The target is a BrnT family toxin from Aphanothecaceae.

Target sequence: MQIGYDPQKNQKNIVERGLPFDNVIFLNWEQALIRIDDRKDYGEVRYNAFAIGEDGKAYSVTFTIRGDVVWIISFRRARDKERRLYEQRS

Starting nanobody, numbered sequentially along the chain: QVQLVESGGGLVQAGGSLRLSCAASGFTLSSGLMAWYRQAPGKEREWVAAIFLFVDETKYADSVKGRFTISRDNAKNTVYLQMNSLKPEDTAVYYCYVLSSGSYWGQGTQVTVSA

Predicted complex (target, then binder):
Amino acid sequence: MQIGYDPQKNQKNIVERGLPFDNVIFLNWEQALIRIDDRKDYGEVRYNAFAIGEDGKAYSVTFTIRGDVVWIISFRRARDKERRLYEQRS
Amino acid sequence: QVQLVESGGGLVQAGGSLRLSCAASGFTLSSGLMAWYRQAPGKEREWVAAIFLFVDETKYADSVKGRFTISRDNAKNTVYLQMNSLKPEDTAVYYCYVLSSGSYWGQGTQVTVSA
């Protein structure tokens, strides 16, 4: 998986959350719940993925597709509510 | 490894219909994202429709709502795009996209809608 991102957003995410955007490649994308992020008109299609990491924790990734690159917009731990919804539907 | 093969493109008159197919191998249609994008000459690639395989949910761009329908056949590991009431502005190369264990594009199929 080739990823890209804004380096300043990545640095901020490292400082504030301890989550380098590069770490999204270690998520379980094969089992990810993916939906459109339609909270507003971004001028491009944005997706949100809920996925389990190698540490067994749940994460949320907002991204778009730019050419051959998965462009990371945000990366955070999923909230407990989001994880419970994911687990309940399986 | 994932391979995606689009088919079903061609030349059609305005008001006509086409059905595109995207056959996948190396990927099981049970989870992830499968989407259709299109690119007209001189324009950026634009999103058309998606199926979110785990939740079995579909979404469409406003420009195609009510005319295009995305569906799947798990036995054939294939996603379809039924395109009805075609317009000249639908002319483009249509690409199948999959996000699962990786990010994959098909080679594209040409759709041409004549007046």

Everything said here about structures and binding comes from computational prediction, not from measurement.

## Mutant 1: Ala35Lys

Ala35Lys, in CDR1, is predicted to impair binding severely, and the starting design is kept. The alanine lies just within reach of target Tyr47, while the lysine mutant yields no reliable model of the complex. A long, charged side chain probably cannot fit beside this aromatic ring.

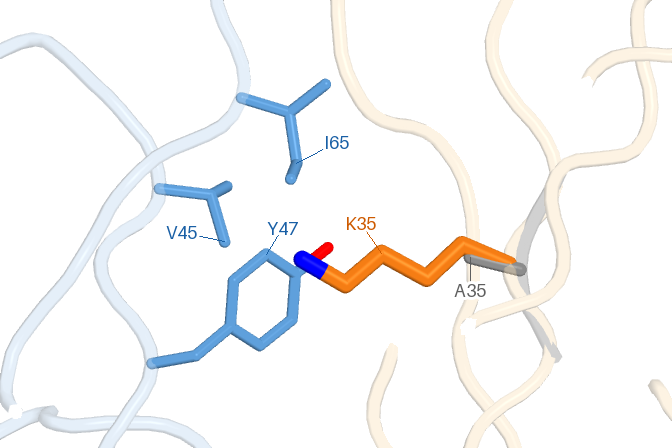
Ala35Lys is overlaid on the earlier design's pose near target Val45, Tyr47 and Ile65, with the old side chain gray, the new one orange and target residues blue. Throughout, dashed lines are the polar contacts of just the one model drawn; some don't hold up in repeat predictions, and the text doesn't count them.

## Mutant 2: Phe52Leu/Tyr97Arg

Phe52Leu/Tyr97Arg is predicted to bind far worse than the starting design and is discarded. Phe52 in CDR2 rests against target Ile34, Arg35, Ile36 and Tyr47, and Tyr97 in CDR3 covers target Ile65. The mutant cannot be placed with confidence. Arginine seems a poor partner for an isoleucine, but either change could be responsible.

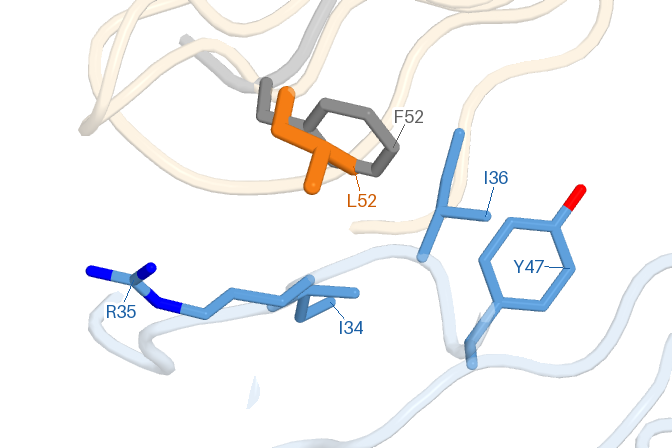
Phe52Leu is shown with target Ile34, Arg35, Ile36 and Tyr47.

## Mutant 3: Ser31Gln

The CDR1 change Ser31Gln is predicted to be harmless but no help, so the serine stays. Serine hydrogen-bonds to the backbone of target Glu30, whereas the longer glutamine bonds to target Gln31 and Arg89. Trading one polar attachment for another apparently brings no net gain.

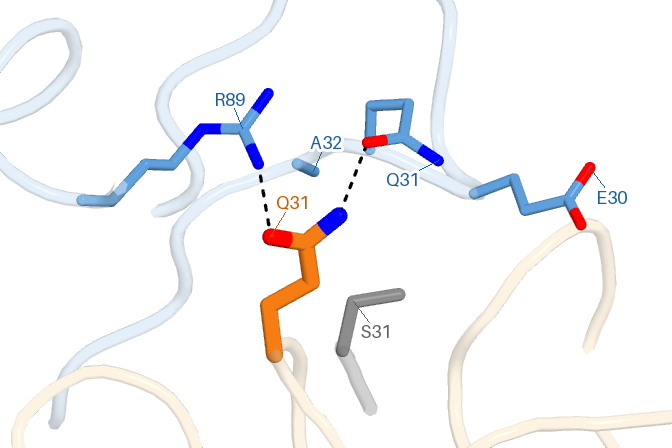
Ser31Gln is shown with target Glu30, Gln31, Ala32 and Arg89.

## Mutant 4: Gly102Leu

With Gly102Leu in CDR3, predicted binding is essentially unchanged, and the change is not adopted. The glycine grazes target Met1, and the leucine finds no consistent partner, so its added hydrophobic surface seems to go unused.

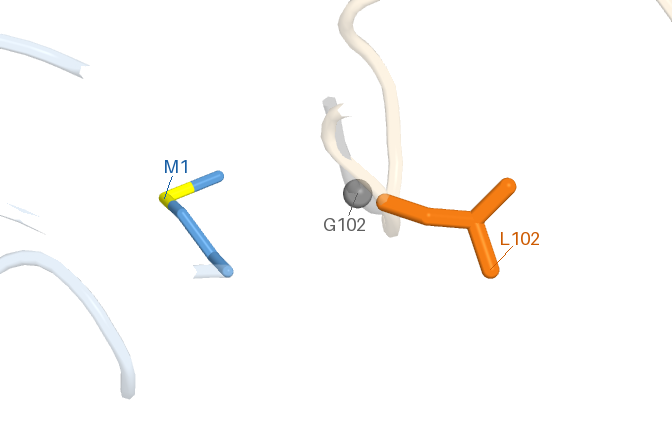
Gly102Leu is shown beside target Met1.

## Mutant 5: Phe54Val/Ser100Arg

Phe54Val/Ser100Arg is predicted to improve binding and becomes the best design so far. In CDR2, Phe54 lies against target Tyr86 and Arg89; valine keeps the Arg89 contact and exchanges Tyr86 for target Leu33. In CDR3, Ser100 only brushes target Trp29 and Glu30, whereas arginine lies along Glu30 and forms a salt bridge with it. The charge pair is a plausible source of the gain, though the two changes are not separated here.

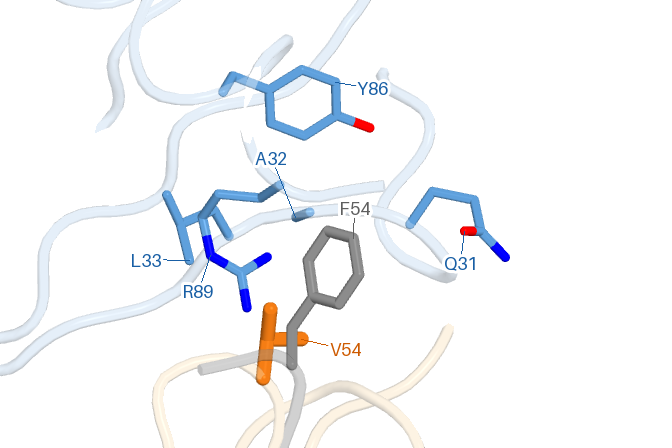
Phe54Val is shown with target Gln31, Ala32, Leu33, Tyr86 and Arg89.

## Mutant 6: Phe52Ala

Phe52Ala is predicted to be helpful and is carried forward. The ring's close contacts with target Ile34, Arg35, Ile36 and Tyr47 give way to light contact with the first three. Binder Arg100 fits less closely against target Glu30, but binder Glu57 gains a hydrogen bond to the backbone of target Ile36. Removing bulk may let CDR2 settle better against this target strand.

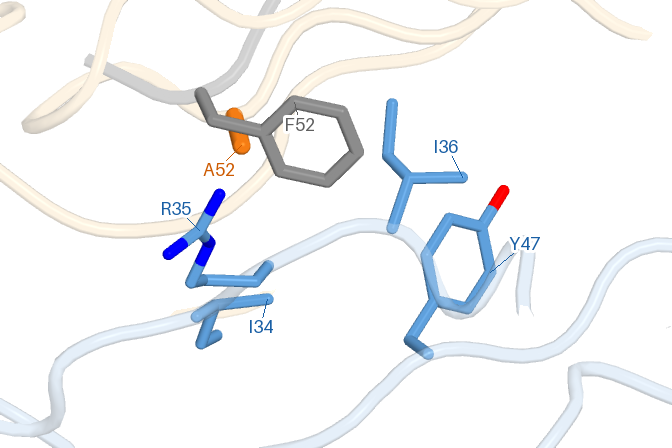
Phe52Ala is shown with target Ile34, Arg35, Ile36 and Tyr47.

## Mutant 7: Ala52Ile

Ala52Ile is predicted to bind worse than the best design so far, which is retained. Isoleucine presses more firmly than alanine on target Ile34 and Ile36. However, binder Ser31 loses its hydrogen bond to the target Glu30 backbone, binder Leu33 leaves target Ile34, and binder Val54 leaves target Leu33. The branched side chain appears to gain contact at its neighbors' expense.

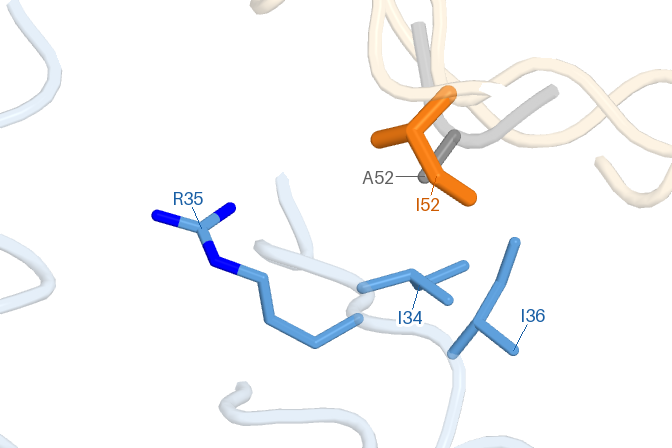
Ala52Ile is shown with target Ile34, Arg35 and Ile36.

## Mutant 8: Ala52Asp

Ala52Asp is predicted to be harmful, and alanine remains. Aspartate forms a salt bridge with target Arg35, and binder Arg100 regains close contact with target Glu30, but binder Glu57 loses its hydrogen bond to the target Ile36 backbone. The new charge pair may not repay that loss and the cost of placing a carboxylate near two isoleucines.

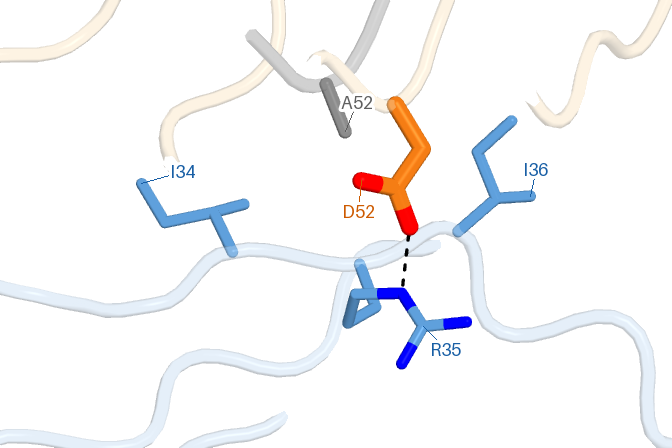
Ala52Asp is shown with target Ile34, Arg35 and Ile36.

## Mutant 9: Ala50Leu/Ser101Leu

A large loss of binding is predicted for Ala50Leu/Ser101Leu, and neither change is kept. Ala50 in CDR2 already sits against target Tyr47, while Ser101 in CDR3 skims target Met1, Trp29 and Glu30. No dependable complex emerges for the mutant. Crowding at Tyr47 is one possibility, but the effect cannot be assigned to either leucine.

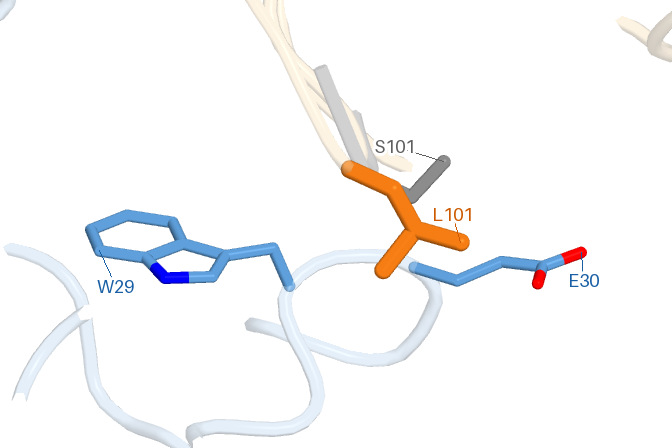
Ser101Leu is shown with target Trp29 and Glu30.

## Mutant 10: Ser103Trp

Ser103Trp, in CDR3, is predicted to impair binding and is dropped. The serine makes marginal contact with target Asp68 and Val70, whereas tryptophan lies against target Ile65 and Val70. These hydrophobic contacts look suitable and do not explain the decline.

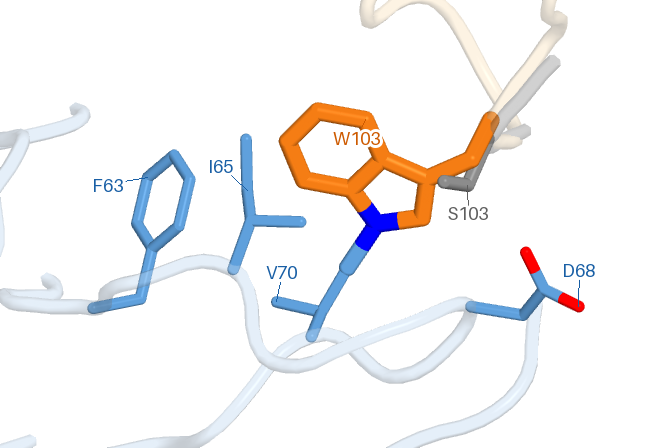
Ser103Trp is shown with target Phe63, Ile65, Asp68 and Val70.

## Mutant 11: Leu99Tyr

The CDR3 mutant Leu99Tyr is predicted to bind worse, so leucine is retained. Leucine contacts target Trp29 and Phe63, and tyrosine extends this to target Ile34 and Val70. Binder Ser101 gains a hydrogen bond to the target Glu30 backbone, but framework Trp105 loses contact with target Ile65. The larger, hydroxyl-bearing ring may fit this hydrophobic patch less well despite touching more of it.

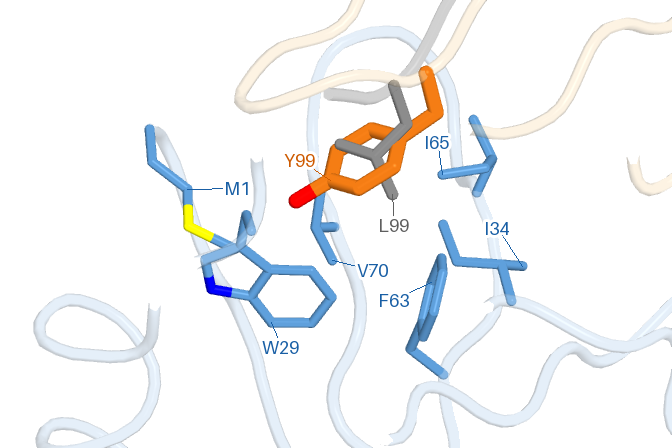
Leu99Tyr is shown with target Met1, Trp29, Ile34, Phe63, Ile65 and Val70.

## Mutant 12: Gly102Arg

Gly102Arg is predicted to improve binding and gives the new best design so far. Glycine has no consistent partner in the preceding design, and arginine only grazes target Met1. Nearby, binder Leu99 gains contact with target Val70, and binder Arg100 and Ser101 close against target Glu30, although binder Trp105 leaves target Ile65. The benefit may be indirect, through loop shape or added positive charge near Glu30. Leucine gave no gain here, so replacing glycine alone does not seem sufficient.

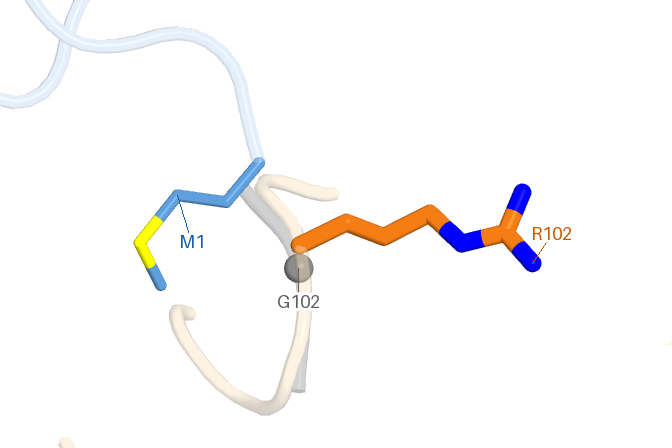
Gly102Arg is shown beside target Met1.

## Mutant 13: Arg100Gly

Arg100Gly is predicted to be harmful, and the arginine stays. The salt bridge with target Glu30 disappears, leaving only faint contact with target Met1 and Trp29. The binder also loses the Ser101 backbone hydrogen bond to Glu30, the Leu99 contact with target Val70 and the close fit of Glu57 against target Arg35. Renewed contacts of binder Trp105 with target Ile65 and Gly67 do not compensate. This supports a role for the charge pair, though glycine may also loosen the loop.

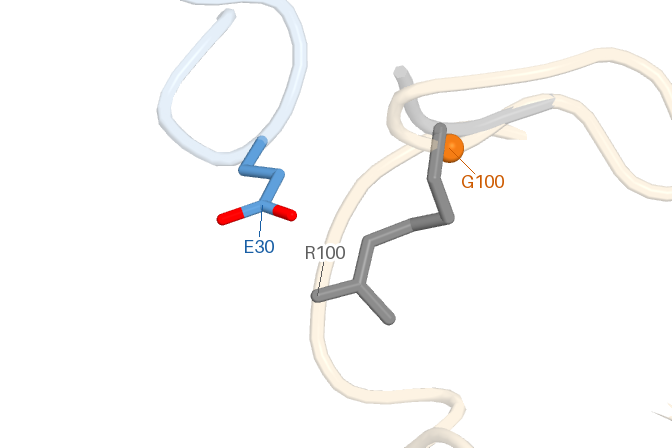
Arg100Gly is shown beside target Glu30.

## Mutant 14: Ala52Tyr

Predicted binding is far worse with Ala52Tyr, which is rejected. Alanine fits lightly against target Ile34, Arg35 and Ile36, whereas tyrosine leaves no credible binding arrangement. Phenylalanine was accommodated in earlier designs, so the extra hydroxyl or the intervening changes may aggravate the cost of a large ring.

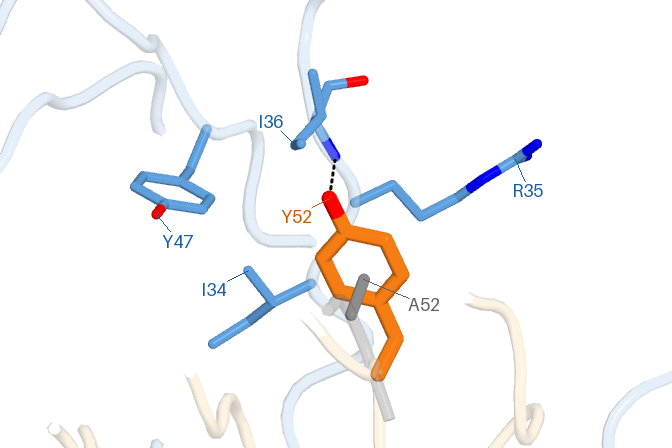
Ala52Tyr is shown with target Ile34, Arg35, Ile36 and Tyr47.

## Mutant 15: Gly32Glu/Glu57Asp

Gly32Glu/Glu57Asp is predicted to bind better, and both changes are carried forward. Position 32 in CDR1 stays at the fringe of target Ile34. In CDR2, the shorter Asp57 keeps the salt bridge with target Arg35 and rests against target Ile36 instead of bonding to its backbone.

Binder Ser31 gains a hydrogen bond to the target Ala32 backbone and a backbone-to-backbone bond with target Ile34, and binder Ala52 closes against Ile36. Binder Ser101 loses its hydrogen bonds to target Glu30, and binder Leu99 leaves target Val70. A closer fit along the target strand may explain the gain, but neither change can be credited alone.

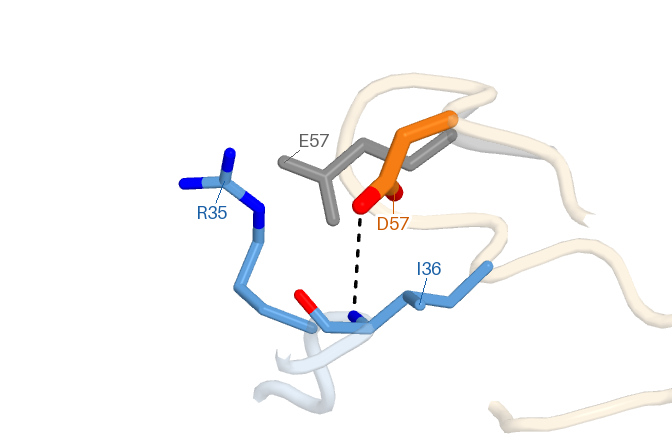
Glu57Asp is shown with target Arg35 and Ile36.

## Mutant 16: Ala52Gly

Ala52Gly is predicted to impair binding greatly and is not kept. Alanine now sits against target Arg35 and Ile36, while glycine makes no lasting contact. Binder Ser31 loses its bonds to target Ala32 and Ile34, and binder Leu33 shifts from target Phe63 toward Arg35. New contacts of binder Tyr37 with target Tyr47 and binder Ala50 with target Ile36 do not make up the loss. The methyl group probably fills a small space and steadies the loop.

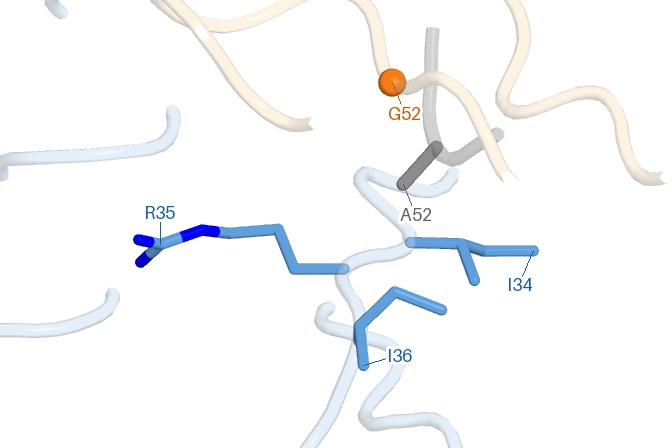
Ala52Gly is shown with target Ile34, Arg35 and Ile36.

## Mutant 17: Leu99Tyr

Leu99Tyr, now made in the design from mutant 15, is predicted to be very harmful and is discarded. Leucine again contacts target Trp29 and Phe63, but this time the tyrosine mutant cannot be modelled reliably on the target. Both results suggest that this patch suits the smaller, wholly nonpolar side chain.

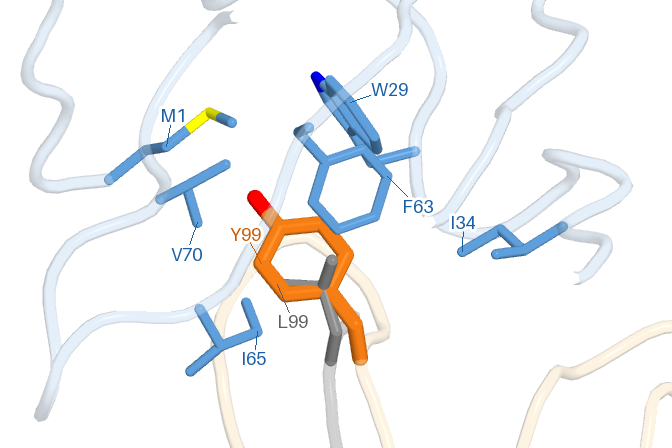
Leu99Tyr is shown with target Met1, Trp29, Ile34, Phe63, Ile65 and Val70.

## Final design and target preferences

The best design overall is mutant 15, carrying Gly32Glu/Phe52Ala/Phe54Val/Glu57Asp/Ser100Arg/Gly102Arg. It is predicted to bind far better than the starting nanobody, with a confidently modelled interface.

Final sequence: QVQLVESGGGLVQAGGSLRLSCAASGFTLSSELMAWYRQAPGKEREWVAAIALVVDDTKYADSVKGRFTISRDNAKNTVYLQMNSLKPEDTAVYYCYVLRSRSYWGQGTQVTVSA

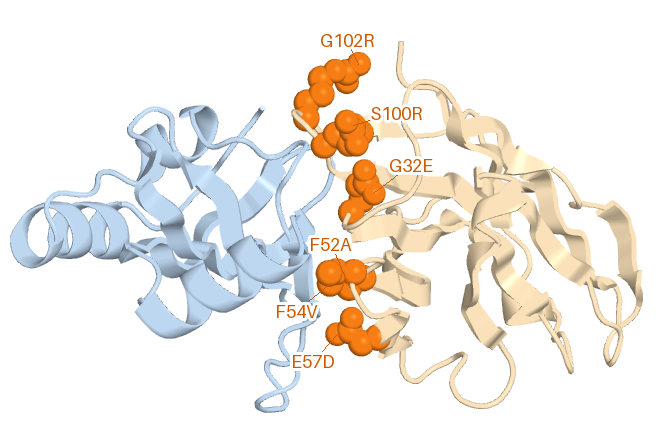
The final complex is shown with the target pale blue, the binder pale orange and side chains that differ from the start as orange spheres.

The predictions favor a close fit along the target strand from Leu33 to Ile36. Binder Ser31 hydrogen-bonds to the backbone there, and position 52 does best with alanine, ahead of larger side chains and glycine. Binder Ala35 and Ala50, beside target Tyr47, appear best left small, although position 50 was only changed in a pair.

In the model, hydrophobic contact comes from binder Leu33 on target Ile34, Tyr47 and Phe63, Leu99 on Trp29 and Phe63, Tyr97 on Ile65, and Trp47 on Val45. Binder Val54 and Val55 flank target Arg35. Complementary charges complete the interface: binder Asp57 pairs with target Arg35, Lys59 with Asp38, and Arg100 with Glu30. Arginine is also favored at binder position 102, despite little direct contact.

The predictions argue against lysine at binder position 35, aspartate or bulk at 52, tyrosine at 99, glycine at 52 or 100, and tryptophan at 103. On this target, they favor side chains that preserve their neighbors' contacts over those that simply touch more surface.